The target is a Nudix hydrolase domain-containing protein from Bacillota.

Target sequence: MKRDFAVAVKAIIVNKDKVLLLHRSKKEMESSYINRREPWDLPGGGLRFFENCPNGLLREIEEETGIIAKIIEPFNVYDVIKSNIHLTIITYICECDTYNVYLSSEHDAFYWLTLDEVRNSNIPKWLKREFEAALKKLK

Starting antibody Fv, with heavy (HC) and light (LC) chains each numbered sequentially: VH: QVQLQESGAEVMKPGASVKISCKATGYDLEYYKMEWMKQRPGGGLEYIGEIQPFFGITYYNEKFKGKATFTADTSSNTAYMQLSSLTSEDSAVYYCARLNGSQEYWGQGTTLTVSS VL: DIELTQSPATLSVTPGDSVSLSCRASQSVGRFLHWYQQKSHEPPRLLIKYASTRASGIPSRFSGSGSGTDFTLSINSVETEDFGMYFCGQSSQRLATFGGGTKLEIK

Predicted structure:
């Protein structure tokens, strides 16, 4: 039986009073082994074997969004455990100075959201909590 | 296959209101913003604004605040733009579009003529 | 508002000629400048997105270059189907703006 262990790094990117949310492309969702039904996403992805978390995170952010971000601090760690993979996800609070996004093919939409827009939306509660904490941290 | 189908041409009198529809097929309108543009004869495109249905967010070019109002009906997968207090300056072709991402989708355009 | 100025206003050419169209922004838009073709009674057709990325299905004779404030659309060996209007648009700010266009017409 094959069982893999992997680490992913994700970014809550803040610019002024807004956070960045991505929408996964249909092809990306259909090919996902971890979660085929969740359309909402944060910039980030899997670490390469010889790559540390900060470098992997900045690489993934730039590849997926075109943003050159500044890492502020690690924020949260959680796990997704399936029969053939254990994925540990490390979330970071990041900052940038632009609203301009150049999407890769993994995502087909993006949104810059204020705290009120986050609170009044139907995005998953875990995203709301992370966005609220990041926006409060960088007040 | 993604398509945006706008409502047909309109001829209106000054002072009236009109509601232009934009029906999306091939995707779920709720999760993508819809943008609206105006093009006068022989003129360039003007951005009117956008609606983000999932978040209930609208943005209007200041030039069109009070003139244009965006709504969306996710159950019919249709976005709407209402133009109020029509004048001859509102005579134009109006486009809805989904411009987010690597591909763009444009409605066929709705011709509005405002005359006495 | 970011103003986009296109030049020339009109290009008269013979099929087979190569042409360049200019778009200048009143302030930097980075790479967030897009090129469109529009024929009579049709919606705009995306040619180039993000200054230099050719849209799906667009022939390789179309190419874009530039960044910041100065942008060029090049058409190598113009074909009869290429005649029409060309305009640029920017998305670097929430308020998108568009150039006035360049008409490409047969000489």
């Amino acid at each position: 039986m094959k069982r893999d262990f992997a680490v992913a790094v994700k970014a809550i990117i803040v610019n002024k009073d807004k956070v960045l949310l991505l929408h996964r492309s249909k092809k990306e969702m259909e090919s996902s082994y971890i979660n085929r039904r969740e359309p909402w996403d944060l910039p980030g992805g899997g670490l390469r074997f010889f790559e540390n978390c900060p470098n992997g995170l900045l690489r993934e952010i730039e590849e997926e969004t075109g943003i050159i971000a500044k890492i502020i601090e690690p924020f949260n760690v959680y796990d997704v455990i399936k029969s053939n993979i254990h994925l540990t996800i490390i979330t970071y609070i990041c900052e940038c100075d632009t609203y301009n996004v150049y999407l890769s093919s993994e995502h087909d939409a993006f949104y810059w959201l204020t705290l009120d827009e986050v609170r009044n939306s139907n995005i998953p509660k875990w995203l709301k909590r992370e966005f609220e904490a990041a926006l409060k941290k960088l007040k | 296959q993604v398509q945006l189908q706008e409502s047909g041409a309109e001829v209106m009198k000054p002072g009236a209101s009109v509601k232009i529809s934009c029906k999306a097929t091939g995707y779920d309108l709720e999760y993508y913003k819809m943008e609206w543009m105006k093009q006068r004869p022989g003129g360039g495109l003007e951005y009117i604004g956008e609606i983000q249905p999932f978040f209930g967010i609208t943005y209007y070019n200041e030039k069109f605040k009070g003139k244009a109002t965006f709504t969306a009906d996710t159950s019919s997968n249709t976005a709407y733009m209402q133009l109020s207090s029509l004048t001859s300056e509102d005579s134009a072709v109006y486009y809805c579009a989904r411009l987010n991402g690597s591909q763009e989708y444009w409605g066929q355009g709705t011709t509005l003529t405002v005359s006495s | 508002d970011i103003e986009l100025t296109q030049s020339p206003a009109t290009l008269s050419v013979t099929p087979g000629d190569s042409v360049s169209l200019s778009c200048r922004a009143s302030q930097s838009v980075g790479r967030f400048l897009h090129w469109y073709q529009q024929k009579s009674h049709e919606p705009p057709r995306l040619l180039i997105k993000y200054a230099s990325t050719r849209a799906s299905g667009i022939p390789s004779r179309f190419s874009g270059s530039g960044s910041g404030t100065d942008f060029t659309l090049s058409i190598n060996s113009v074909e009869t189907e290429d005649f029409g209007m060309y305009f640029c648009g920017q998305s670097s700010q929430r308020l998108a703006t568009f150039g006035g266009g360049t008409k490409l017409e047969i000489k």

All structures and binding effects here are computed, not measured, and may be mistaken.

The first design is HC Q52E/LC L95T. HC Q52, in CDR-H2, rests against target Y111, while LC L95 has no steady contact. The pair is predicted to leave the binder neither more nor less potent, so the starting Fv remains the baseline. HC E52 still meets Y111 and LC T95 stays off the target, suggesting that position 52 tolerates a charge on a side chain of the same shape.

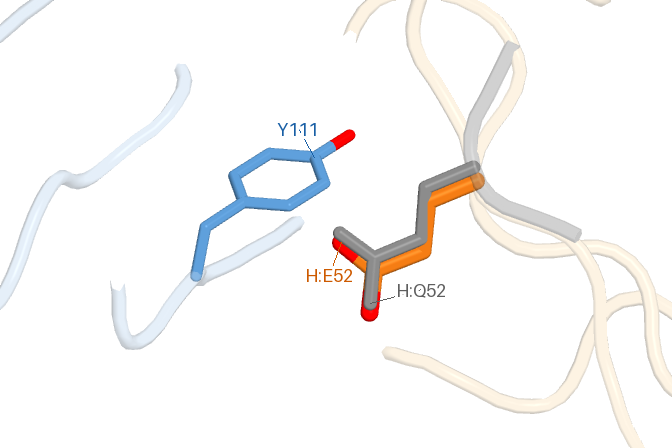
HC Q52E beside target Y111, with the old side chain gray, the new one orange and the target blue. Dashes in these pictures mark polar contacts in a single prediction; the description keeps to bonds found in a majority of the models.

HC F55H changes a CDR-H2 ring that nestles among target L21, W40, Y111, L113, S121 and I123. The variant is predicted to be strongly affinity-lowering and is dropped. No reliable pose emerges, probably because a smaller, polar imidazole suits this largely hydrophobic pocket poorly.

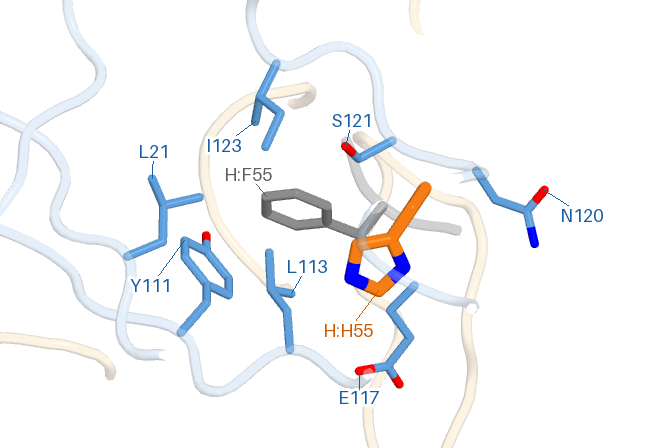
HC F55H with target L21, Y111, L113, E117, N120, S121 and I123.

Next comes HC Y32I/I57V. HC Y32, in CDR-H1, lies against target H23, D108 and A109 and hydrogen-bonds to D108; HC I57 touches target E117. Calculations indicate that the pair greatly disfavors complex formation, and neither swap is kept. HC V57 still reaches E117, but HC I32 retains only H23. The lost ring and hydroxyl are the likelier cause, though the swaps are not separated.

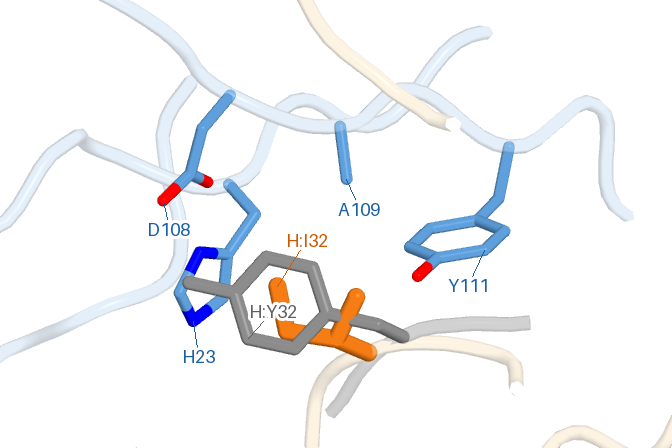
HC Y32I with target H23, D108, A109 and Y111.

In HC K33R/LC R31K, the old HC lysine only grazes target Y111, and the old LC arginine grazes target Y102. This binder is expected to engage the target more tightly and becomes the baseline. HC R33 lies against Y111 and hydrogen-bonds to the backbone of target F110, while LC K31 makes no steady contact. The longer reach of the guanidinium plausibly helps, but the gain belongs to the pair.

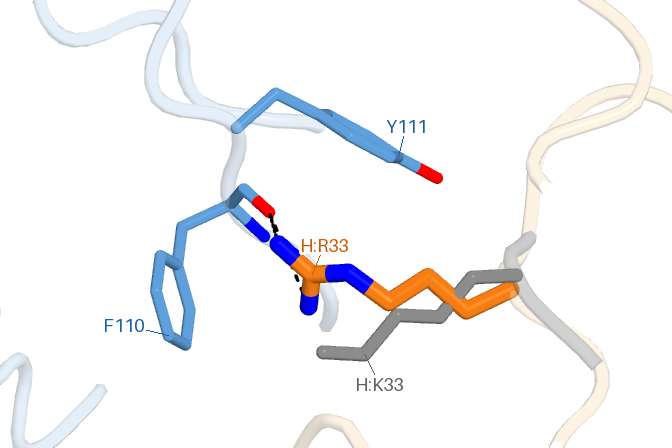
HC K33R with target F110 and Y111.

HC Y31L/F55Y alters two aromatics. HC Y31 contacts target H23 and W40 and makes a backbone hydrogen bond with target Y111, and HC F55 occupies its hydrophobic pocket. With these swaps the modelled complex weakens sharply, and the baseline stands. The binder cannot be placed with confidence. Losing the ring at 31 or burying a hydroxyl at 55 could each be responsible.

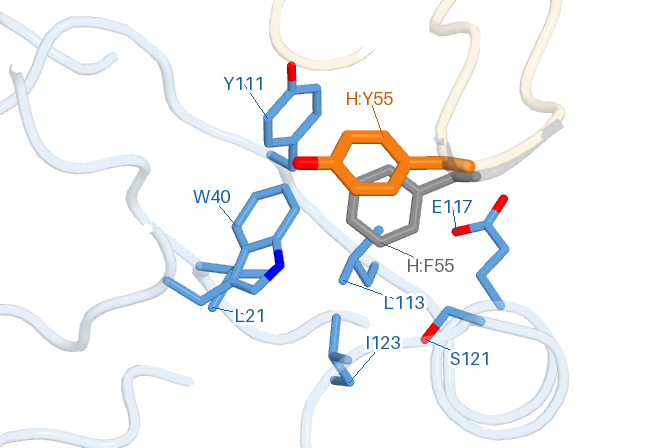
HC F55Y, laid onto the earlier design's pose, with target L21, W40, Y111, L113, E117, S121 and I123.

HC Q52L/LC T53V replaces the glutamine against target Y111 and a CDR-L2 threonine that hydrogen-bonds to target Y102. So edited, the binder is predicted to bind less strongly, and both swaps are discarded. HC L52 keeps the Y111 contact, but LC V53, lacking a hydroxyl, only brushes Y102. The backbone hydrogen bond between LC S92 and target N100 also goes. The cost may therefore lie in the light chain, although leucine is not cleared.

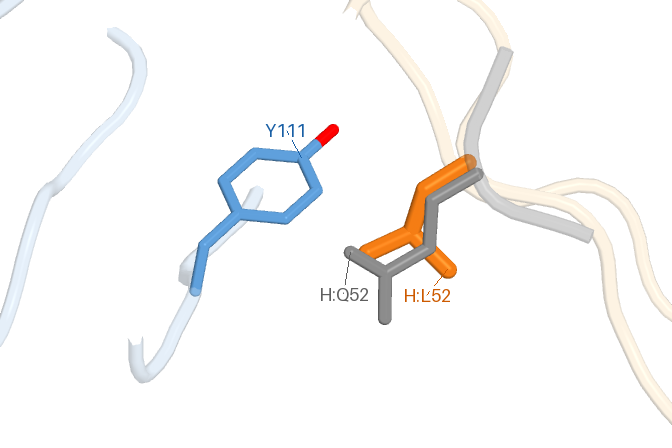
HC Q52L beside target Y111.

HC Y32W exchanges the tyrosine that bonds to target D108 for another aromatic. It renders the binder far less potent in the prediction and is set aside. No convincing pose is found. The indole is bulkier and has no hydroxyl, so aromatic character alone seems insufficient here.

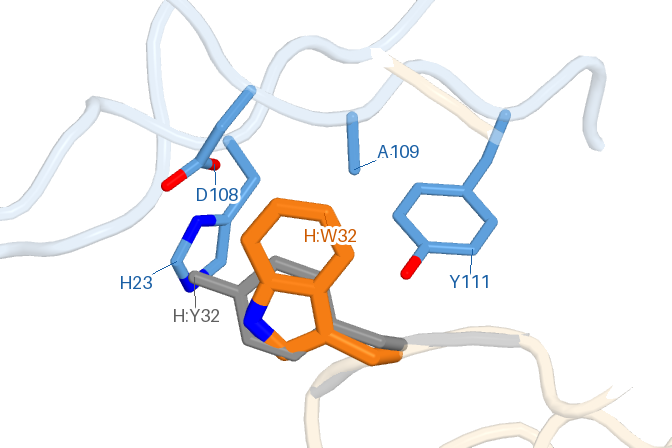
HC Y32W with target H23, D108, A109 and Y111.

HC Q52Y returns to the glutamine beside target Y111. The variant is computed to be severely affinity-lowering, leaving the baseline unchanged. Again the pose is uncertain; a ring may simply need more room than this position offers.

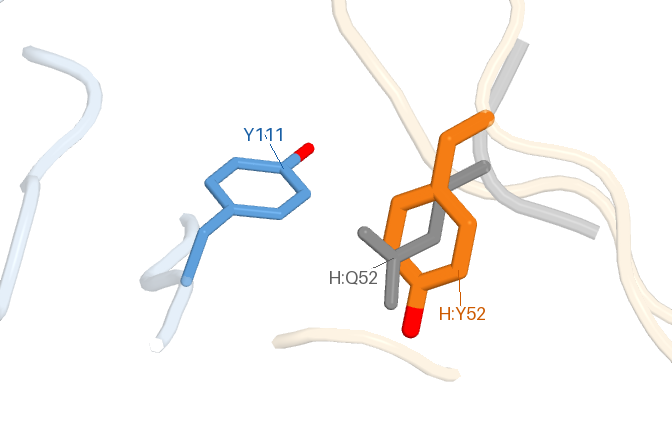
HC Q52Y beside target Y111.

HC F54I swaps a CDR-H2 ring that spans target W40, N122 and I123. Our calculations indicate that it heavily disfavors the complex, so phenylalanine stays. HC I54 touches W40 and target Y111 but loses N122 and I123, and HC F55 slips off target L21. A short, branched side chain apparently cannot cover the same surface as a flat ring.

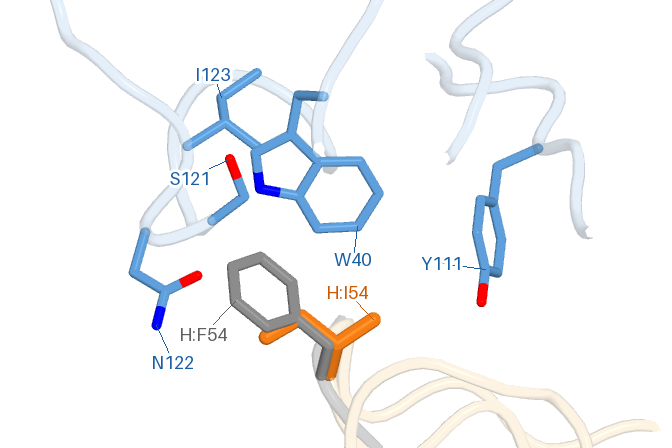
HC F54I with target W40, Y111, S121, N122 and I123.

HC Q52I puts a β-branched residue in place of the glutamine against target Y111. This binder is predicted to hold the target more tightly than the baseline and replaces it. HC I52 still contacts Y111, while HC Y32 loses target H23 and HC N100 loses its close contact with target A109, so the contacts do not explain the gain. A compact nonpolar group may suit the Y111 ring, with shape also mattering, given that the leucine design did not improve.

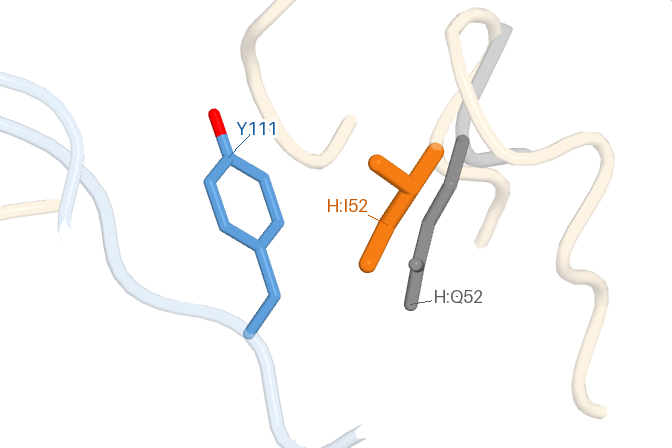
HC Q52I beside target Y111.

In HC N100D/LC L95T, the CDR-H3 asparagine now only skims target L103, D108, A109 and F110, and the CDR-L3 leucine remains off the target. Owing to the pair, the computed complex strengthens, giving a new baseline. HC D100 settles against F110, while LC T95 makes no steady contact. L95T was part of a neutral pair earlier, which points toward the aspartate without proving it, and no new salt bridge to the target accounts for the gain.

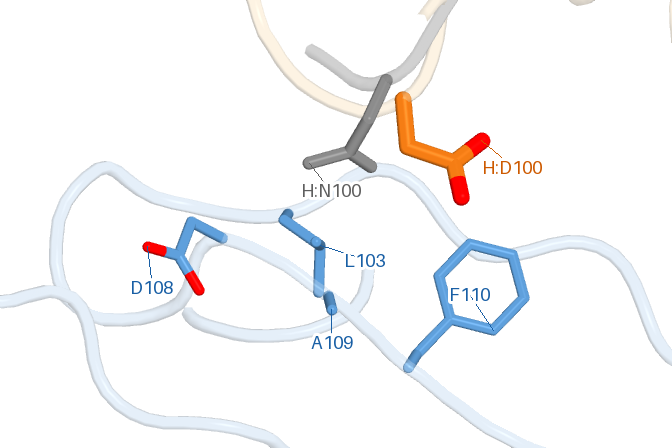
HC N100D with target L103, D108, A109 and F110.

HC I52Q/D100N restores the starting residues at the positions touching target Y111 and F110. With this edit the binder is expected to bind much less strongly, so HC I52 and D100 remain. Yet HC Q52 hydrogen-bonds to Y111, HC N100 touches target A109 and bonds to the F110 backbone, and HC F55 regains target L21. Extra hydrogen bonds need not help, perhaps because burying polar groups costs their hydration. Since LC T95 is still present, it evidently cannot sustain the gains alone.

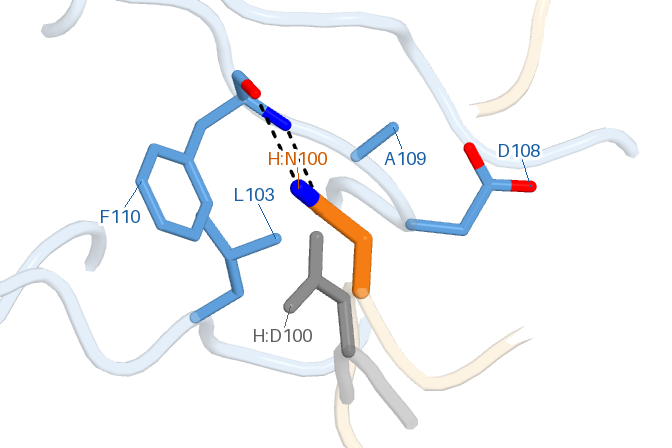
HC D100N with target L103, D108, A109 and F110.

HC Y32N/LC F32Y changes the tyrosine on target D108 and A109, along with a CDR-L1 ring resting on target N100 and V101. The swaps are predicted to make the binder far less potent and are not retained. There is no trustworthy pose to inspect. Asparagine is probably too short to stand in for tyrosine, in keeping with the other swaps at HC 32, but the added LC hydroxyl could contribute.

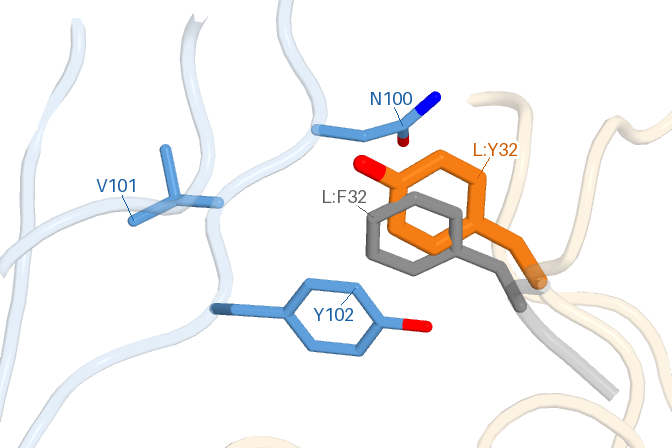
LC F32Y with target N100, V101 and Y102.

HC I57H/R98H replaces the isoleucine against target E117 and a CDR-H3 arginine at the fringe of target D108. The variant is predicted to be affinity-lowering and is dropped. HC H57 only grazes E117 and HC H98 has no steady contact, although HC F55 recovers target L21. Looser packing at 57 or the loss of positive charge near D108 might explain it.

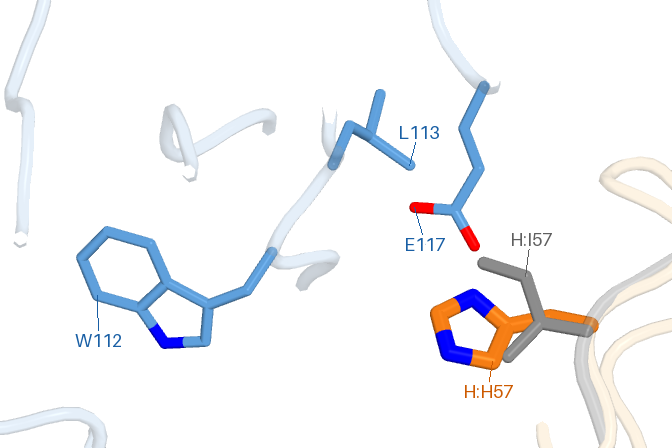
HC I57H with target W112, L113 and E117.

HC F54W enlarges the ring over target W40, N122 and I123. Calculations indicate that it disfavors complex formation, and the baseline holds. HC W54 keeps W40 and N122 but misses I123, while HC F55 again picks up target L21. Both replacements at 54 lose I123, suggesting that phenylalanine has the shape to reach it.

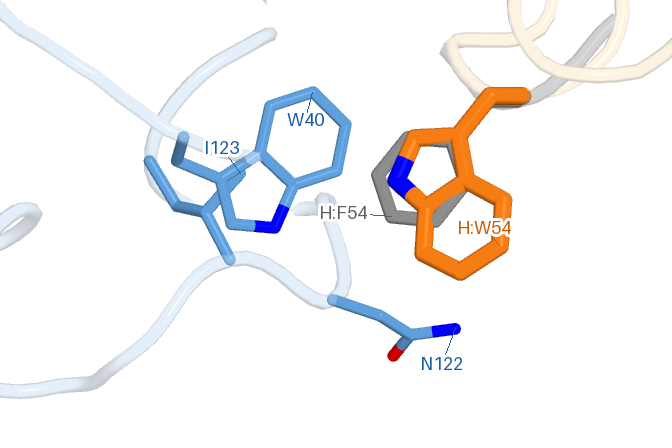
HC F54W with target W40, N122 and I123.

LC S92R changes a CDR-L3 serine that makes a backbone hydrogen bond with target N100. The binder is expected to engage the target about as tightly as the baseline, so the swap is not adopted. The bond survives, LC S91 adds another to N100, and LC F32 loses target V101. A bond made through backbone is plausibly indifferent to the side chain.

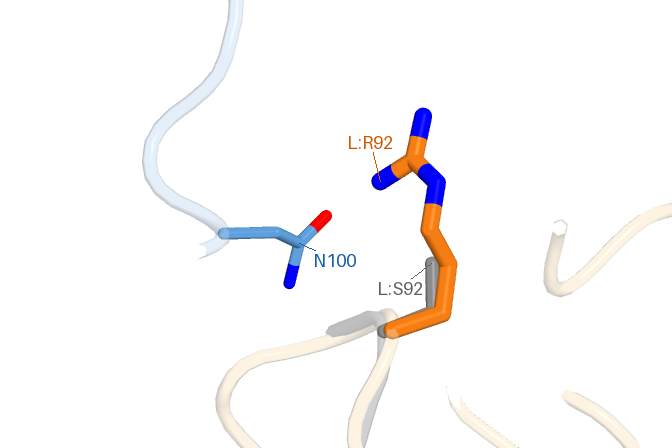
LC S92R beside target N100.

The best design overall carries HC K33R/Q52I/N100D and LC R31K/L95T. It is predicted to bind far better than the starting Fv, with a confidently modelled interface.

Final sequence: VH: QVQLQESGAEVMKPGASVKISCKATGYDLEYYRMEWMKQRPGGGLEYIGEIIPFFGITYYNEKFKGKATFTADTSSNTAYMQLSSLTSEDSAVYYCARLDGSQEYWGQGTTLTVSS VL: DIELTQSPATLSVTPGDSVSLSCRASQSVGKFLHWYQQKSHEPPRLLIKYASTRASGIPSRFSGSGSGTDFTLSINSVETEDFGMYFCGQSSQRTATFGGGTKLEIK

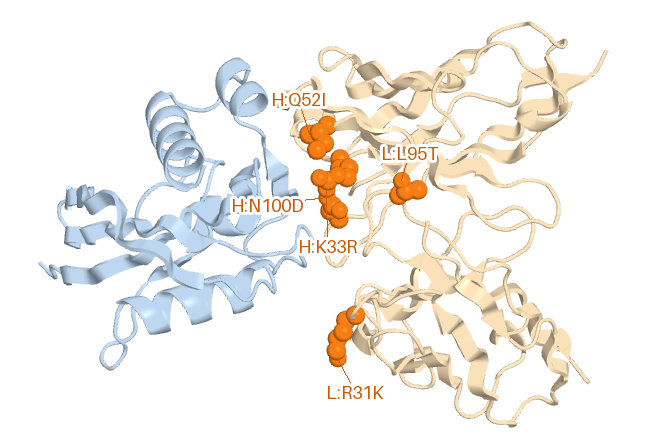
The final complex, with the target pale blue, the binder pale orange and side chains that differ from the start as orange spheres.

For this target, the predictions favor an aromatic core: phenylalanine at HC 54 over target W40, N122 and I123, phenylalanine at HC 55 in the pocket around target Y111, L113 and I123, and tyrosine at HC 32 to bond with target D108. Around that core they favor isoleucine at HC 52 against target Y111, and aspartate at HC 100 against target F110. HC R33 with LC K31 is also favored, though the arginine's contacts are not evident in the final model.

On weaker evidence from paired swaps, it seems prudent to keep HC Y31, I57 and R98 and LC F32 and T53, while LC 92 and 95 look permissive. The predictions argue against resizing the core rings, adding polarity at HC 55, placing a bulky ring at HC 52, or choosing a swap merely because it adds hydrogen bonds.